Interviewer: The target is bacterial phosphopantetheine adenylyltransferase, with the sequence MKKIVTYPGTFDPITNGHLEIIERASKIFDEVAVLVAKRDEKNTLFSLDERIEIVKSCVTHIKNVKVDKLDKLLVDYLKEHKINLVLRGLRSYKDFEYEKEMFEANITMLKDLEIIFMIATPHTAFISSSLIKEIALNGGDVSQFVPKEVNKRLKEKLRR

The starting minibinder is DDDDDDYYEIMLELRDGNFIIILASRKKNISLMKEISEEILKEFDVYKVYYATSKDDKKFKEIN

Designer: All structures here are computed models, and the binding outcomes are predictions drawn from them, not measurements.

Interviewer: The first candidate is L14D, in the first strand of a binder with no reliably modelled position on the target. Is it affinity-enhancing, affinity-reducing or affinity-neutral?

Designer: Affinity-neutral, by prediction. The aspartate finds no lasting partner on the target, and the starting design remains the baseline.

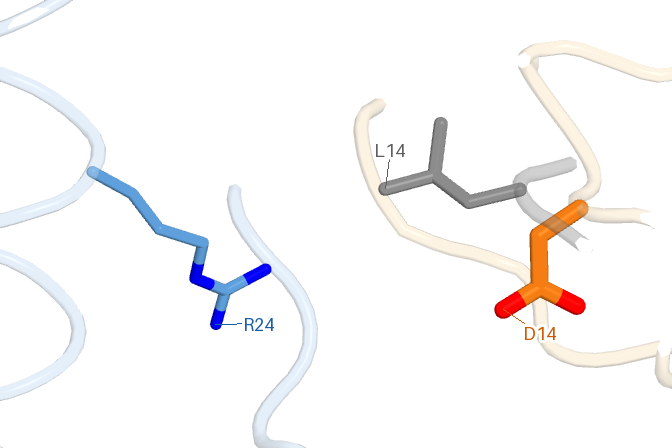
L14D near target R24, with the old side chain gray, the new one orange and target residues blue. Each close-up shows one of several predicted models, with close polar atoms joined by dashes; a bond that most other predictions lack is treated as absent in the text.

Interviewer: F19Q and I21V change the second strand, where no contacts are established. Which direction does affinity move?

Designer: Downward, in the prediction. The placement stays uncertain, so contacts can't explain it. Both mutations remove hydrophobic surface, which may matter.

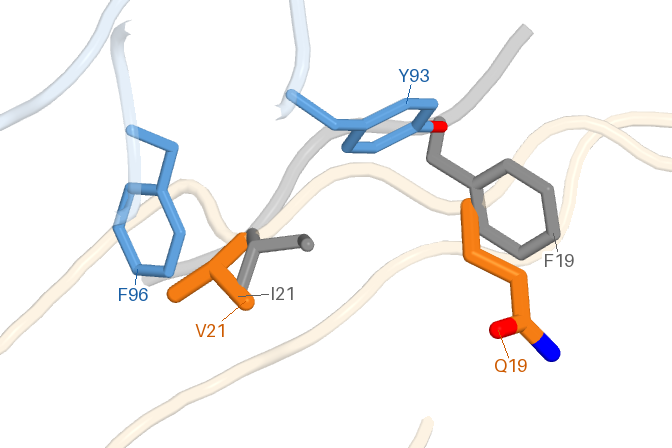
I21V and F19Q with target Y93 and F96, the old binder overlaid on the new pose.

Interviewer: G17A is in that strand and F44V in a loop, again without known contacts. Do they leave binding unchanged?

Designer: No, predicted binding goes down. There is still no dependable complex to interpret, and we drop both.

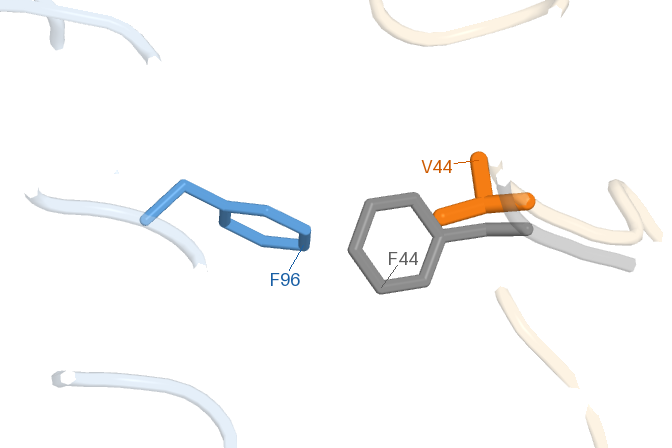
F44V with target F96, the old binder overlaid on the new pose.

Interviewer: Any binding benefit from N18S in the second strand and D56E in a loop, neither residue having a defined partner yet?

Designer: Yes, a predicted benefit, and both enter the baseline. The binder now settles into place, with S18 hydrogen-bonded to target R24, while E56 holds no contact. The serine is the likelier contributor, but the two aren't tested separately.

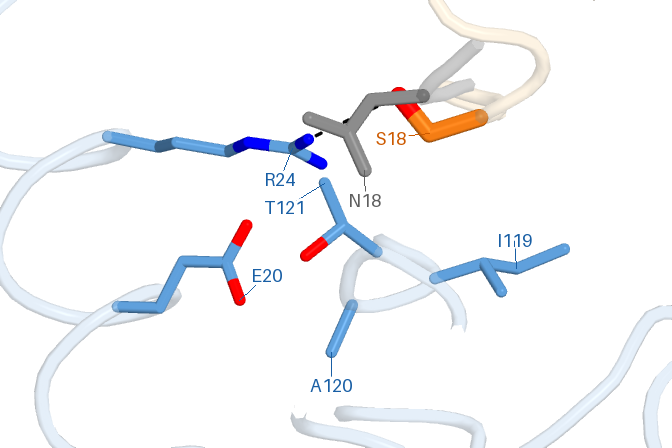
N18S with target R24, I119, A120 and T121.

Interviewer: Binder E9 forms a salt bridge with target K100 but lies near the like-charged E104. Binder R26 grazes target I107, K111 and E114. How would you categorise E9I with R26F?

Designer: As neutral for predicted affinity, so neither stays. I9 rests against target F96 and K100. F26 meets target L110, K111 and D112, with a backbone hydrogen bond to E114. The added packing may just offset the lost salt bridge.

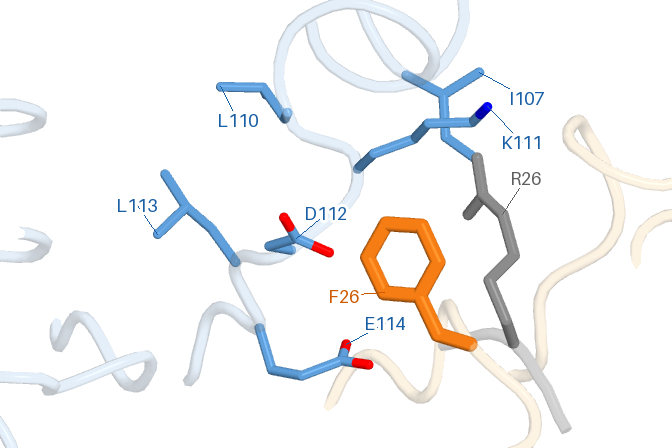
R26F with target I107 and L110 through E114.

Interviewer: M33, in the binder's helix, leans on target E114. Which way does affinity go with M33N?

Designer: Down, by prediction, and the placement becomes unreliable again. Asparagine is shorter, more polar and a poorer helix former than methionine, so it may unsettle the helix.

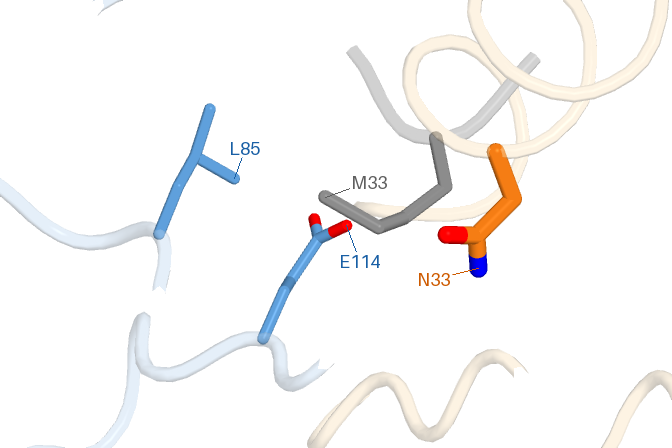
M33N with target L85 and E114.

Interviewer: E9T changes the partner of target K100, and L14N a residue that brushes target R24. Is binding unchanged?

Designer: Yes, essentially unchanged in the model, and the baseline stands. T9 touches target F96, and N14 still only skims R24. Neither the leucine nor that salt bridge appears essential.

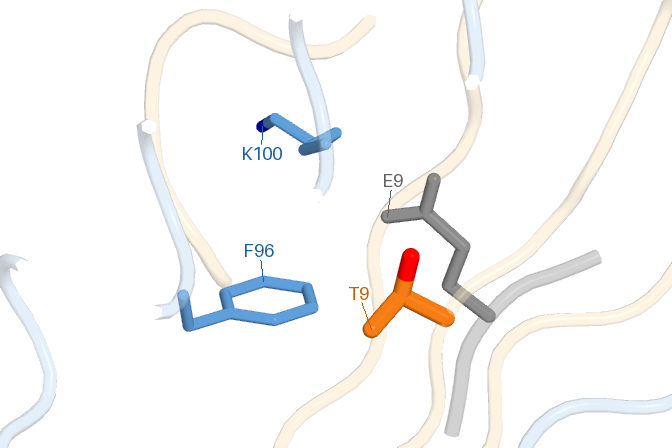
E9T with target F96 and K100.

Interviewer: L23, in the binder's second strand, sits against target F103 and F117. Any benefit from L23V?

Designer: Yes, a predicted gain, and we keep it. Valine retains both contacts and adds a backbone-to-backbone hydrogen bond with target I115, while binder I22 reaches target I116. Beta-branched residues suit strands, so valine probably helps this one pair with the target's.

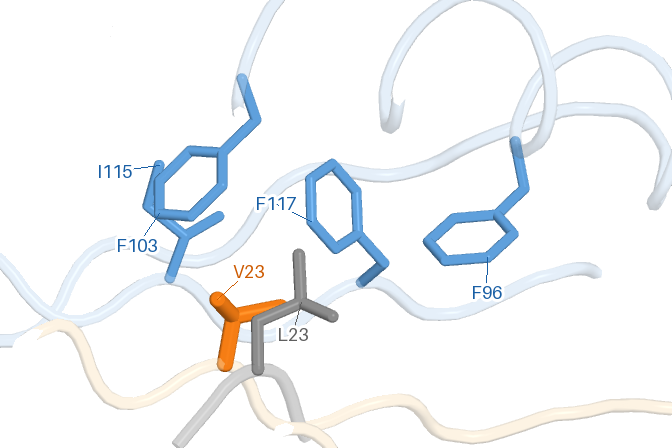
L23V with target F96, F103, I115 and F117.

Interviewer: Binder D16 has a salt bridge to target R24 and touches T121. Binder I21 contacts target F96 and F117, and pairs with the F117 backbone. Where do D16T and I21W fall?

Designer: They are strongly affinity-reducing in the prediction, and the binder loses its defined position. Tryptophan may be too bulky for the paired strands, and threonine gives up the charge. Either could be responsible.

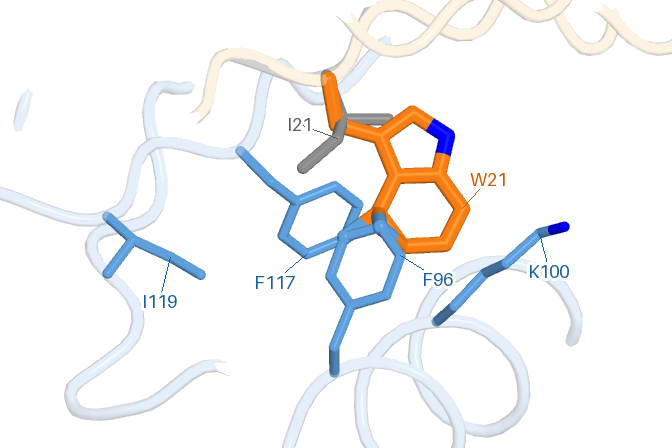
I21W with target F96, K100, F117 and I119.

Interviewer: Next are Y7E and S25Y, both in loops. Y7 covers target F103, E104 and I107. S25 touches target I107 and hydrogen-bonds with L113 and E114. Which direction does affinity take?

Designer: Upward, as modelled, and both join the baseline. E7 has no stable contact, but Y25 takes over the patch Y7 covered, also reaching target I115 and hydrogen-bonding to the K100 backbone. Binder N29 gains a hydrogen bond to target D112, though the D16 salt bridge and V23 backbone bond lapse. The ring may serve this patch better from position 25.

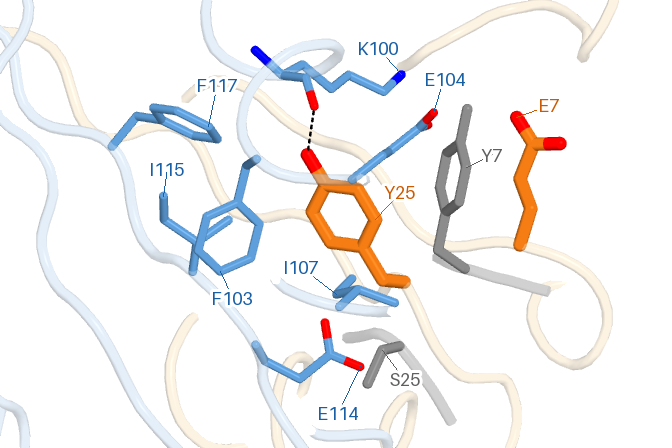
S25Y and Y7E with target K100, F103, E104, I107 and I115.

Interviewer: Binder L14 skims target R24, and N29, in the helix, hydrogen-bonds to target D112 and E114. Do L14Y and N29V leave binding as it is?

Designer: No, predicted binding falls sharply, with no trustworthy placement left. Valine can't make those side-chain hydrogen bonds and suits helices poorly. Position 14 has tolerated smaller polar residues, but tyrosine's bulk could contribute too.

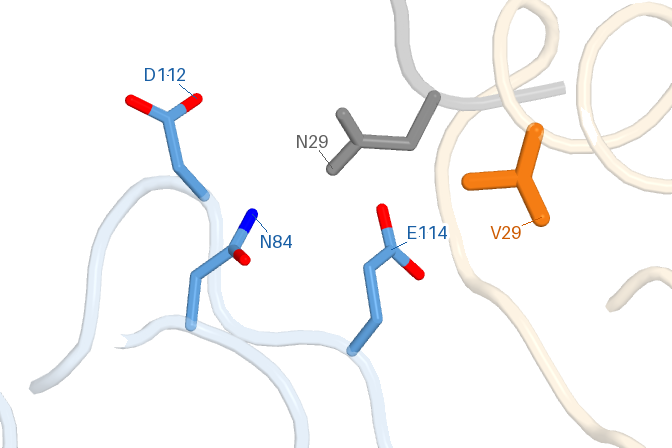
N29V with target N84, D112 and E114.

Interviewer: Binder E9 still lies against target K100 in a salt bridge. Any benefit from E9Q alone?

Designer: No benefit and no harm predicted, so it isn't kept. Q9 touches target F96, and binder E7 takes over the K100 salt bridge, which may be why the charge isn't missed.

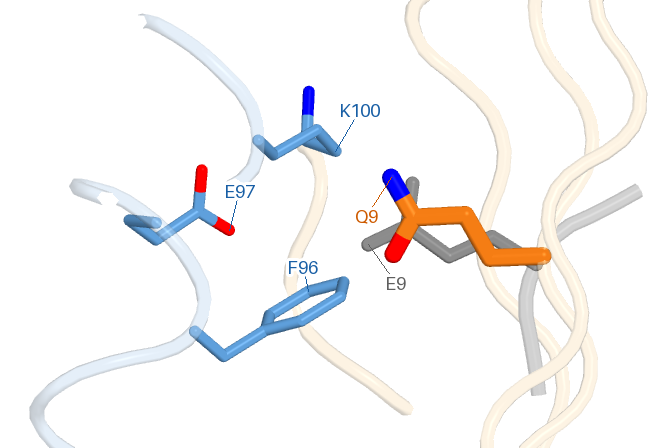
E9Q with target F96, E97 and K100.

Interviewer: Binder F44 nestles against R24, K27 and I28 on a target helix. How do you classify F44R?

Designer: Affinity-reducing, by prediction. Arginine only grazes K27, and binder E39 loses target I28. The ring probably suits I28 and the hydrocarbon stems of R24 and K27, whereas arginine brings positive charge to an already positive patch.

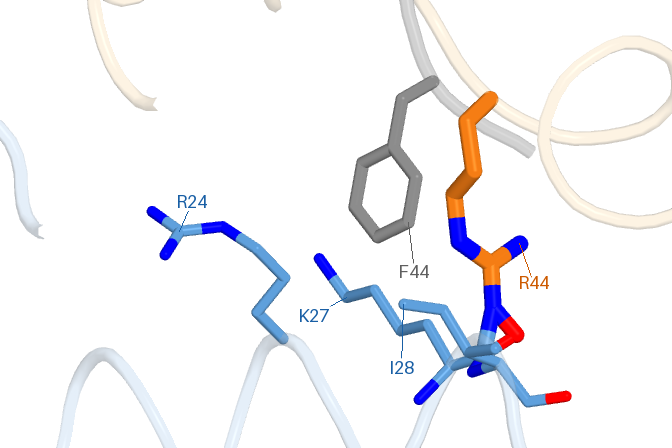
F44R with target R24, K27 and I28.

Interviewer: E9A removes the side chain paired with target K100. With it comes F19M, where F19 touches target I119 and bonds to its backbone. Where does affinity move?

Designer: Upward in the prediction, and both are carried forward. A9 has no regular contact, while M19 keeps the I119 interactions and adds target Y93. Binder E7 bridges to target K100 and D16 to R24, though some packing is lost elsewhere. Flexible methionine may fit better, but the credit can't be divided.

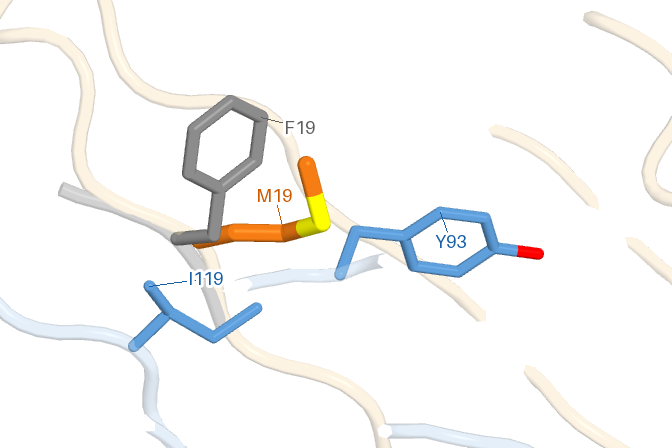
F19M with target Y93 and I119.

Interviewer: I36, in the binder's helix, contacts target F29, and F44 covers target R24, K27 and I28. Is binding unchanged by I36T with F44V?

Designer: No, it is predicted to drop steeply. T36 hydrogen-bonds to target K3 and E114 instead, and V44 reaches only I28. The polar contacts apparently can't replace the hydrophobic cover lost around I28 and F29.

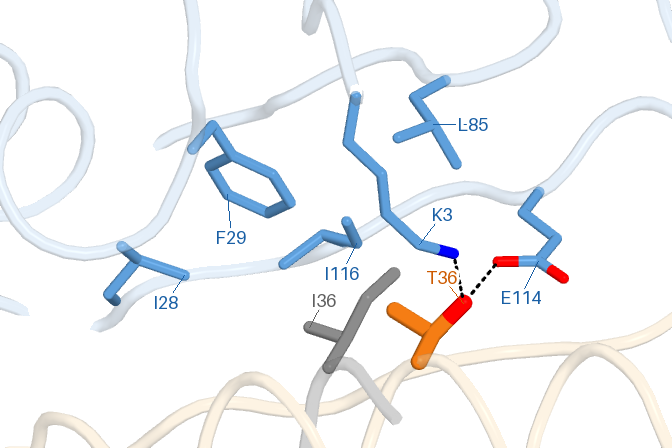
I36T with target K3, I28, F29 and E114.

Interviewer: Binder S18 hydrogen-bonds to target R24 and touches A120 and T121. Binder R26 lies along target K111 and forms a salt bridge with D112. Any benefit from S18T and R26Q?

Designer: None. The pair is a predicted liability. T18 keeps the R24 bond but leaves A120 and T121. Q26 bonds to the K111 backbone but has no charge for D112. Crowding from threonine's methyl group or the missing salt bridge could explain it.

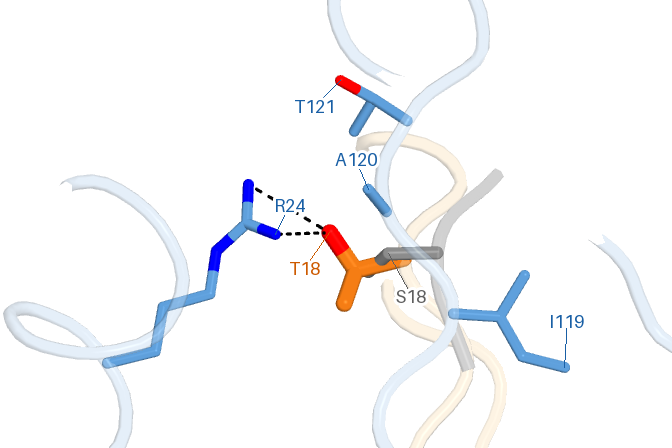
S18T with target R24, I119, A120 and T121.

Interviewer: Binder E7 pairs with target K100, close to the like-charged E104, and M33 now just brushes target E114. Which category fits E7Y with M33R?

Designer: Affinity-reducing, with a large predicted loss. Y7 touches K100 without a salt bridge, and R33 finds no consistent partner. Y25 already occupies the tyrosine's former patch, and methionine may support the binder's own fold, but the causes aren't separable.

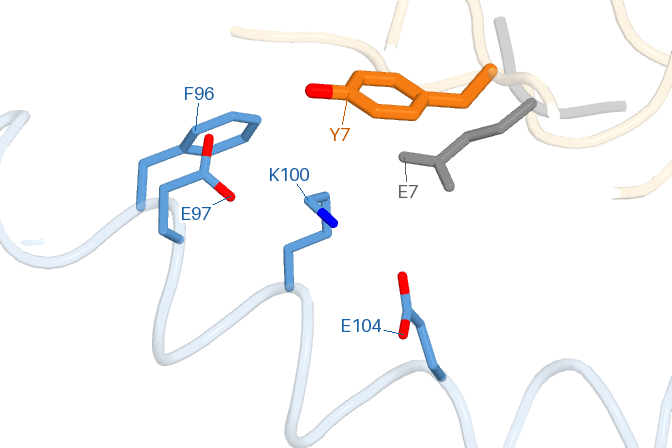
E7Y with target F96, E97, K100 and E104.

Interviewer: E35, in the binder's helix, forms a salt bridge with target K3. F60, in a loop, rests on target Y93 and F96. Which way do E35M and F60Y send affinity?

Designer: Downward, as computed. M35 holds no contact, and Y60 only skims the two rings. The lost charge pair may cost something, as may a hydroxyl in that aromatic cluster.

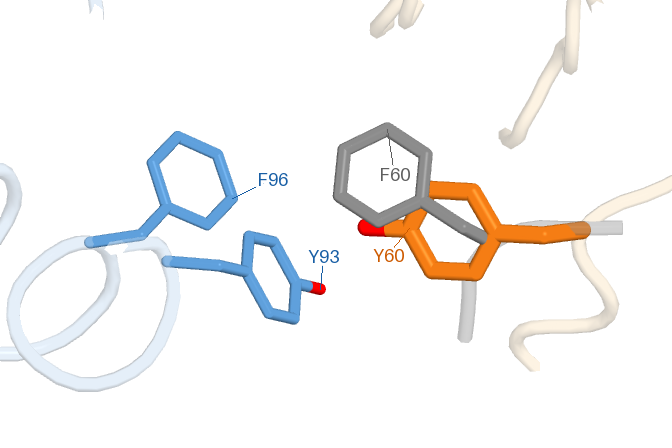
F60Y with target Y93 and F96.

Interviewer: L32, also in the binder's helix, lies against target K3 and E114. Does L32D leave binding unchanged?

Designer: No, predicted binding goes up, and we keep it. Aspartate forms a salt bridge with K3 while still touching E114. The attraction seems to outweigh the repulsion from that glutamate. Binder Y25 also shifts from target E104 toward I107.

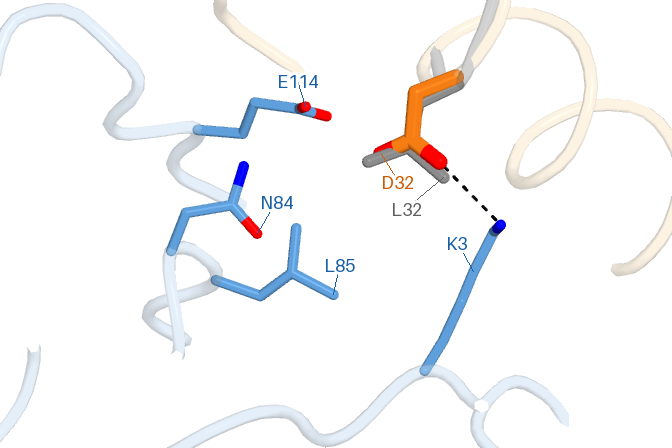
L32D with target K3, N84, L85 and E114.

Interviewer: Which design comes out best overall?

Designer: That one, which carries Y7E, E9A, N18S, F19M, L23V, S25Y, L32D and D56E. It has a confidently modelled interface and is predicted to bind far better than the start. Its sequence is DDDDDDEYAIMLELRDGSMIIIVAYRKKNISDMKEISEEILKEFDVYKVYYATSKEDKKFKEIN

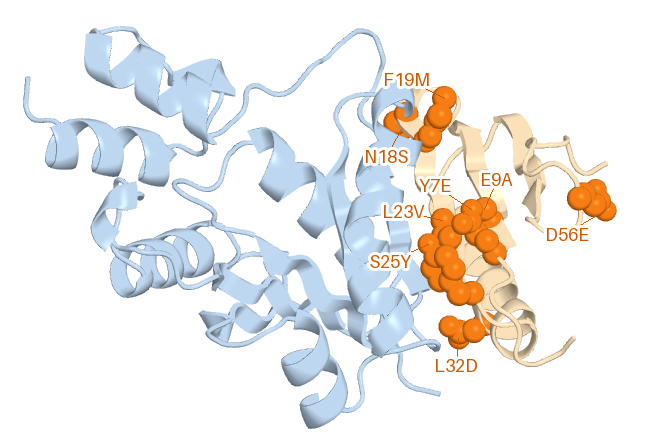
The final complex, with the target pale blue, the binder pale orange and side chains that differ from the start as orange spheres.

Interviewer: What does this target want from a binder?

Designer: The predictions favor a strand that pairs with the backbone of target I115, F117 and I119. Moderately sized hydrophobic side chains, binder M19, I21 and V23, cover the surface formed by target Y93, F96, F117 and I119, with F60 alongside. A tyrosine at binder position 25 suits target I107 and I115, while binder I36 and F44 supply hydrophobic cover around target I28 and F29.

At the rim, they favor complementary polar groups. Binder D32 and E35 meet target K3, E7 meets target K100, and D16 and the small S18 meet target R24. Binder R26 and K28 answer target D112. Binder position 9 tolerates varied side chains.

They disfavor a positive charge at binder position 44 and asparagine in place of M33. On weaker evidence from paired mutations, they also argue against great bulk at 21, valine at 29, shrinking 36 or 44, and removing the charges that face target K3 and D112.